Side-chain choices in an antibody Fv against a DUF4242 domain-containing protein

The target was a DUF4242 domain-containing protein from Mycobacteriaceae.

Target sequence: MLTADAPSSCCLAEWYLPDLTDELIDIYVARLVTASAAMRAEGADVHLMLTVAVPGDEVLYGVFDGCDPETVERTCERAGLTPERLSGKVGTRILHASESP

Starting Fv, numbered sequentially along each chain: VH: EVQLVQSGAEVKKPGESLKISCKGSGYDFTAYLLGWVRQMPGKGLEWMGMIYIAISETRYSPSFQGQVTISADKSITTAYLQWSSLKASDTAMYYCARVILDGQGFGLDPWGQGTLVTVSS VL: DIVMTQTPLSSPVTLGQPASISCRSSQSLGGSNGNYYLSWLQQRPGQPPRLLIYKASNRASGVPDRFSGSGAGTDFTLKISRVEAEDVGVYYCMQSLKRPPTFGGGTKVEIK

All structures and effects on binding described here were computed from predictions of the interface, and none was measured.

The first variant carried VH Y52->L and was predicted to bind far less strongly than the starting design, which served as the initial reference. In CDR-H2, the tyrosine had rested against A30 and R31 on a target helix. With leucine, the Fv could not be placed reliably on the target. A broad, flat ring probably covered the alanine and the aliphatic stem of the arginine better than a shorter, branched side chain could.

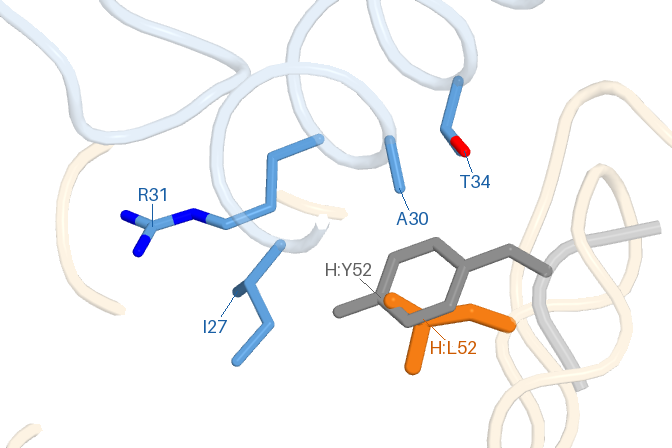
VH Y52->L is shown with the old side chain in gray, the new one in orange, and target residues I27, A30, R31 and T34 in blue. The close-ups each come from a single predicted structure, whose polar contacts are dashed; the description keeps to bonds found in a majority of the models.

VH Y52->I likely made a much poorer binder than the reference. The ring's contacts with target A30 and R31 again gave way to an uncertain binding mode. Since isoleucine and leucine are both nonpolar, hydrophobicity alone seemed insufficient here, and the tyrosine stayed.

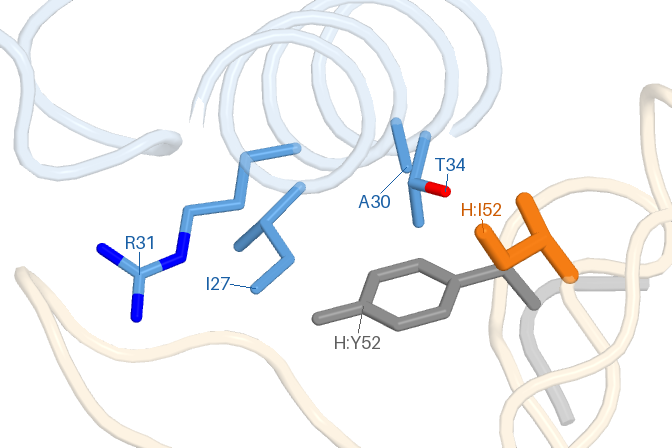
VH Y52->I is shown beside target I27, A30, R31 and T34.

The variant combining VH Q104->R with VL R99->H was modelled as engaging the target far more weakly than the reference did. VH Q104 in CDR-H3 had only grazed target R31 and G80, as had VL R99 in CDR-L3 with target L24 and I27. No dependable contacts emerged for either replacement. A new positive charge near target R31 may have been unfavorable, but this variant alone could not separate the two edits.

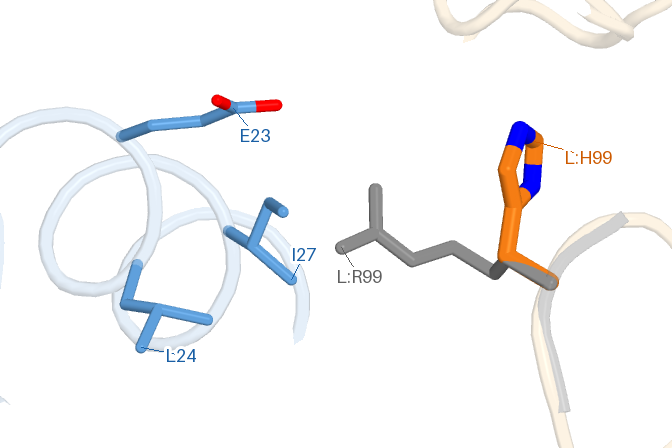
VL R99->H is overlaid on the reference pose near target E23, L24 and I27.

As a result of VH D28->M and VH G103->L, predicted affinity decreased sharply. VH D28 in CDR-H1 had lain against target A41, while the backbone of VH G103 in CDR-H3 had formed hydrogen bonds to target R31 and to the backbone of target R78. The edited complex had no well-defined arrangement. Glycine lets two main chains approach closely, so leucine may have crowded that junction, although the methionine could also have contributed.

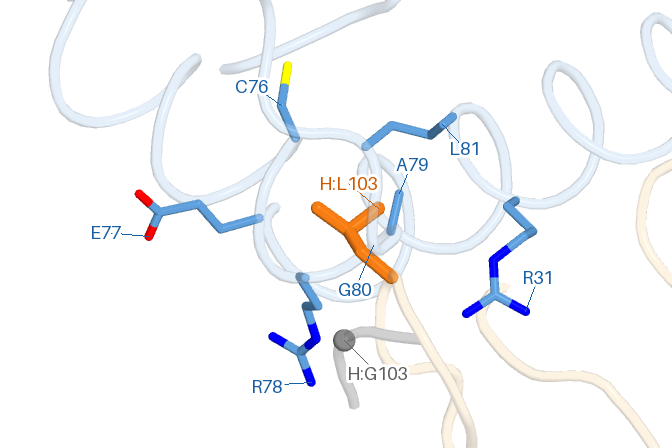
VH G103->L is overlaid on the reference pose among target R31 and residues C76 to L81.

When VH Q104->T was put into the binder, computed affinity fell steeply. The glutamine's marginal contacts with target R31 and G80 did little to explain so large a loss, and the variant gave no trustworthy complex for comparison. Threonine branches next to the backbone and may have disturbed the shape of CDR-H3.

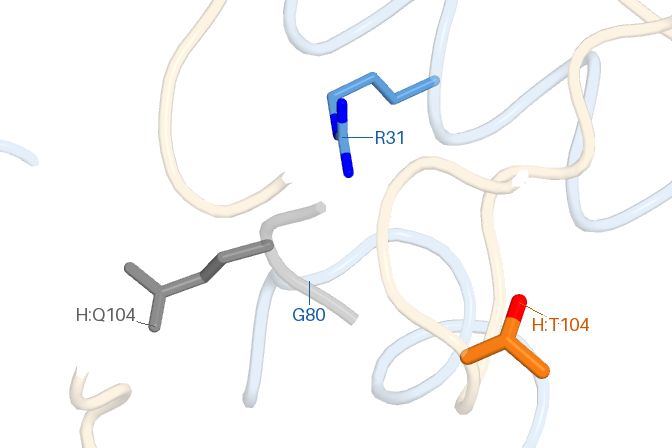
VH Q104->T is superimposed on the reference pose with target R31 and G80.

Edited by VH Y32->Q and VH G103->F, the binder was expected to hold the target much less strongly. VH Y32 in CDR-H1 had merely brushed target T34, whereas VH G103 had supplied backbone hydrogen bonds to target R31 and R78. The new interface was unresolved. Both variants with a bulky residue at VH 103 had now fared badly, consistent with a need for glycine, though neither isolated that edit.

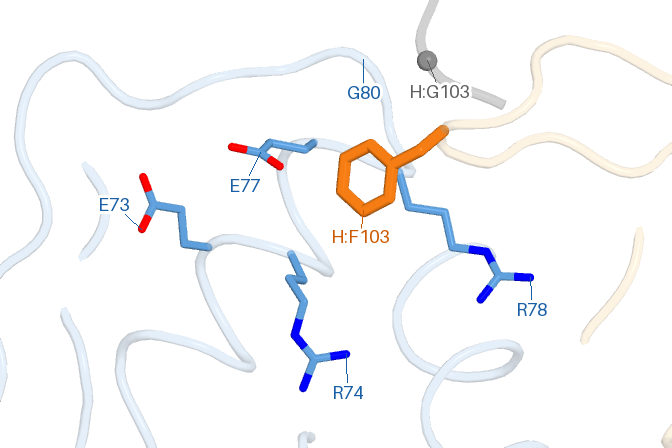
VH G103->F is superimposed on the reference pose near target E73, R74, E77, R78 and G80.

VH A31->Q likely gave a far poorer binder than the reference. This CDR-H1 alanine had nestled against target A37 and A38, and with glutamine the Fv found no convincing position. Alanines facing one another allow a loop to sit very near a helix, which probably left little room for a long polar side chain.

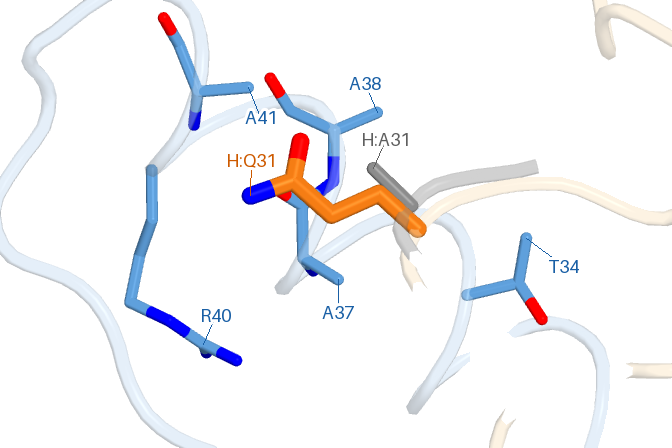
VH A31->Q is laid onto the reference pose beside target T34, A37, A38, R40 and A41.

The VH D102->G variant engaged the target much less strongly than the reference in the prediction. The aspartate, in CDR-H3, had made only glancing contact with target R78, and the glycine's contacts could not be established. The edit may have removed a loose attraction to that arginine, or made the loop too flexible by placing a second glycine beside VH G103.

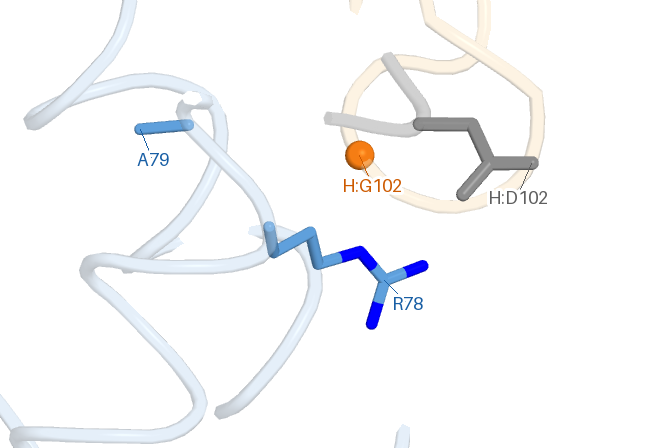
VH D102->G is laid onto the reference pose with target R78 and A79.

With VL R99->Y, predicted affinity increased, and this variant replaced the starting design as the reference. The arginine had skimmed target L24 and I27, while the tyrosine made no persistent contact with the target. New packing therefore did not account for the gain. One possibility was that removing a long, charged side chain from beside two nonpolar residues was helpful in itself.

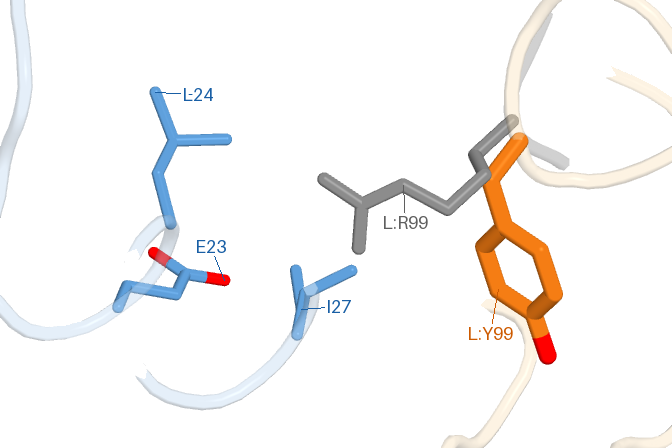
VL R99->Y is shown near target E23, L24 and I27.

When VH L101->F was introduced into this new reference, modelled affinity dropped a long way. The leucine, in CDR-H3, had fitted against target R31 and T34, but the phenylalanine variant had no reliable orientation on the target. Both side chains are hydrophobic, so the larger, more rigid ring was probably a poor match for the space along the helix.

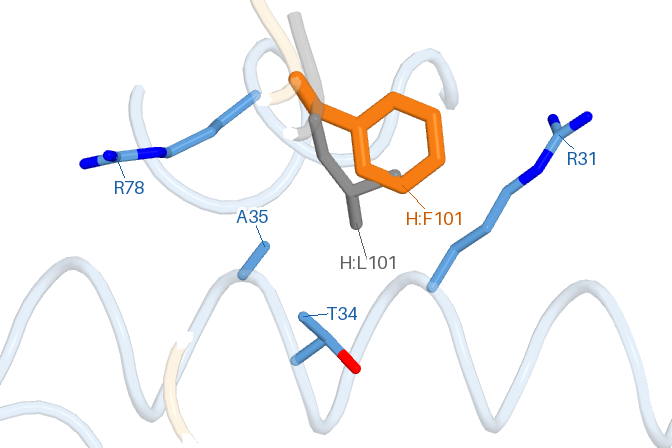
VH L101->F is shown with target R31, T34, A35 and R78.

The binder edited by VH G105->P was predicted to bind far less strongly. This CDR-H3 glycine had been only just in reach of target R31, and proline left the binding geometry in doubt. Because proline restricts the backbone and lacks an amide hydrogen, it may have distorted the stretch that presented VH G103 to the target.

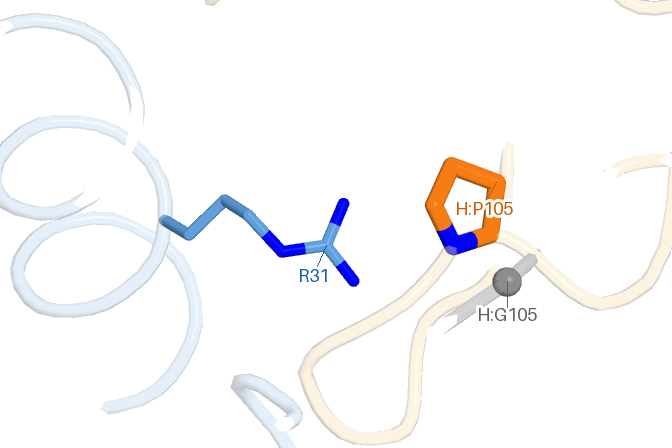
VH G105->P is overlaid on the reference pose next to target R31.

VL Y99->H likely made a better binder than the reference, and the histidine was carried forward. Neither ring kept a steady contact with the target, so the contacts offered no explanation. The result did clarify the earlier pairing of VH Q104->R with VL R99->H. Histidine alone ranked above tyrosine, which had ranked above the original arginine, making the VH edit the probable cause of that pair's loss.

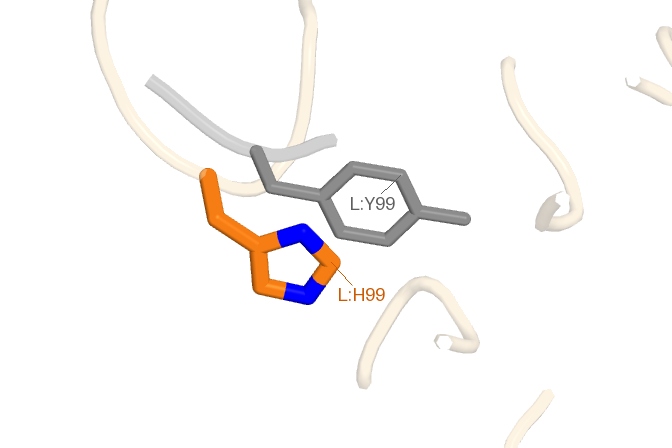
VL Y99->H is shown with no target residue close enough to be drawn.

The VH Y52->E variant was computed to engage the target far more weakly than the reference did. The tyrosine had covered target A30 and R31, and no credible interface formed with glutamate. Although an acid can pair with arginine, that possibility apparently did not make up for the ring. Together with the leucine and isoleucine variants, this suggested that the site favored a broad aromatic surface.

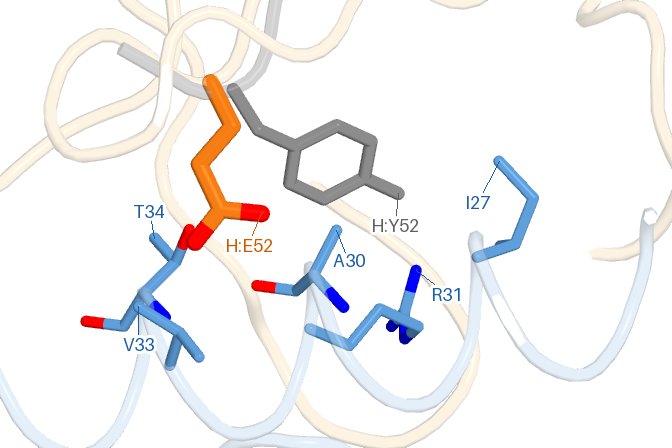
VH Y52->E is superimposed on the reference pose with target I27, A30, R31, V33 and T34.

As a result of VH Q104->Y, expected affinity decreased greatly. In the current reference, the glutamine was more closely engaged than at the start, with its backbone hydrogen-bonded to target R31 and the residue resting on target G80. The tyrosine variant could not be positioned with confidence. A backbone bond does not require a particular side chain, but a bulky ring may have displaced the loop that made it.

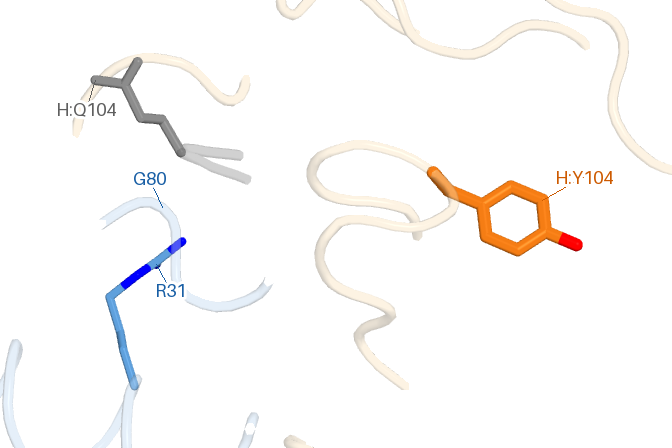
VH Q104->Y is laid onto the reference pose beside target R31 and G80.

When VH Q104->W was put into the binder, predicted affinity fell far below that of the reference. No clear set of contacts succeeded the glutamine's bond to target R31 and its packing against target G80. Charged, branched and aromatic replacements had all accompanied large losses, suggesting that a slender, flexible, neutral side chain suited this part of the loop.

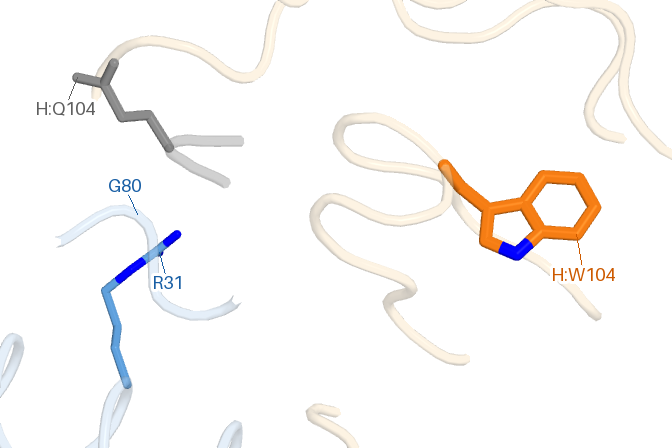
VH Q104->W is overlaid on the reference pose near target R31 and G80.

Edited by VH D28->P, the binder was predicted to bind more strongly, and it became the reference. The aspartate had by this stage only lightly touched target A41, whereas proline settled against it. A compact nonpolar ring was a plausible partner for the alanine's methyl group, and it may also have steadied CDR-H1. The earlier methionine at this position had come with VH G103->L, so that variant was no firm evidence against a nonpolar residue here.

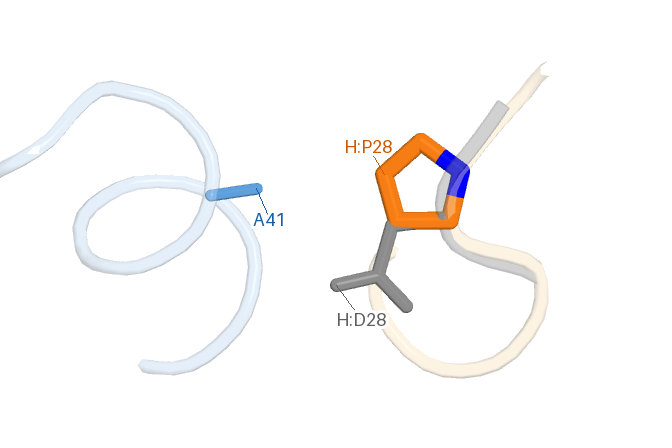
VH D28->P is shown beside target A41.

VH L34->I together with VH I55->V likely gave a better binder than the reference, and both edits were kept. VH 34 in CDR-H1 had no lasting target contact before or after. In CDR-H2, the reference's isoleucine had lain against target A30, while valine met both A30 and V33, as isoleucine had in the starting design. The smaller side chain may have seated more neatly on the helix, or VH I34 may have adjusted the loops from within. Neither edit was tested alone.

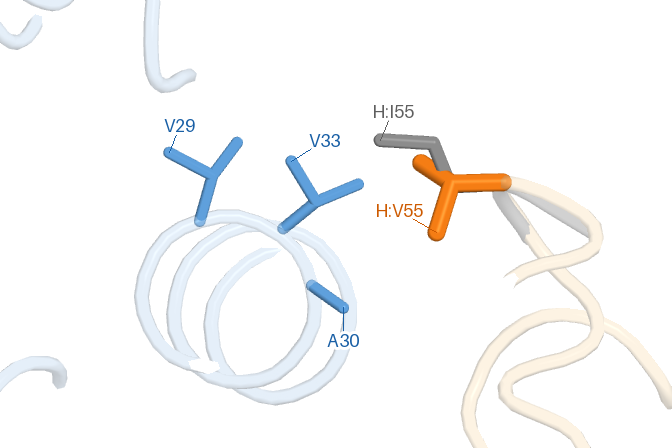
VH I55->V is shown with target V29, A30 and V33.

This last variant was the best of the series. It carried VH D28->P, VH L34->I, VH I55->V and VL R99->H, had a confidently modelled interface, and was predicted to bind far better than the starting design.

Final Fv: VH: EVQLVQSGAEVKKPGESLKISCKGSGYPFTAYLIGWVRQMPGKGLEWMGMIYIAVSETRYSPSFQGQVTISADKSITTAYLQWSSLKASDTAMYYCARVILDGQGFGLDPWGQGTLVTVSS VL: DIVMTQTPLSSPVTLGQPASISCRSSQSLGGSNGNYYLSWLQQRPGQPPRLLIYKASNRASGVPDRFSGSGAGTDFTLKISRVEAEDVGVYYCMQSLKHPPTFGGGTKVEIK

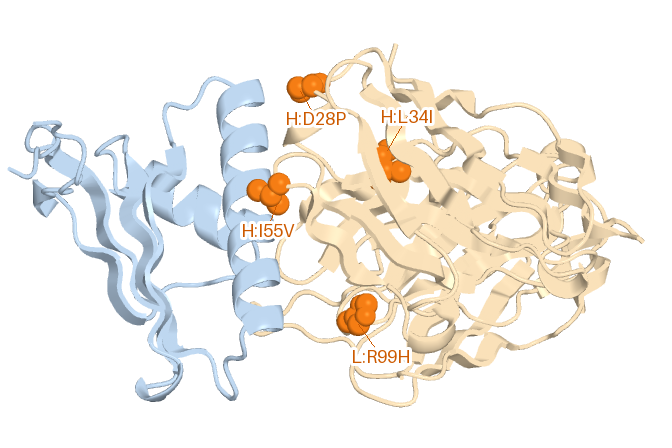
The whole final complex is shown with the target in pale blue, the binder in pale orange, and the side chains that differ from the start as orange spheres.

The predictions favored a binder that fitted closely along the target's alanine-rich helix from I27 to A41. Compact nonpolar residues met its small side chains: VH P28 on target A41, VH A31 on target A37 and A38, and VH V55 on target A30 and V33. Around target R31, they favored an aromatic tyrosine at VH 52 and an aliphatic leucine at VH 101. VH R59 lay against target I27, and VH E57 against target A30 and near the like charge of target D26, but neither position was varied.

The other part of the interface rested on the CDR-H3 backbone, with VH G103 hydrogen-bonded to target R31, R78 and G80, and VH Q104 to target R31. The predictions favored keeping VH L101 through G105 intact, including residues that scarcely reached the target. At the peripheral VL 99, they preferred histidine to tyrosine and tyrosine to arginine. They disfavored losing the ring at VH 52, enlarging VH 31 or VH 101, and edits likely to crowd or reshape the tip of CDR-H3.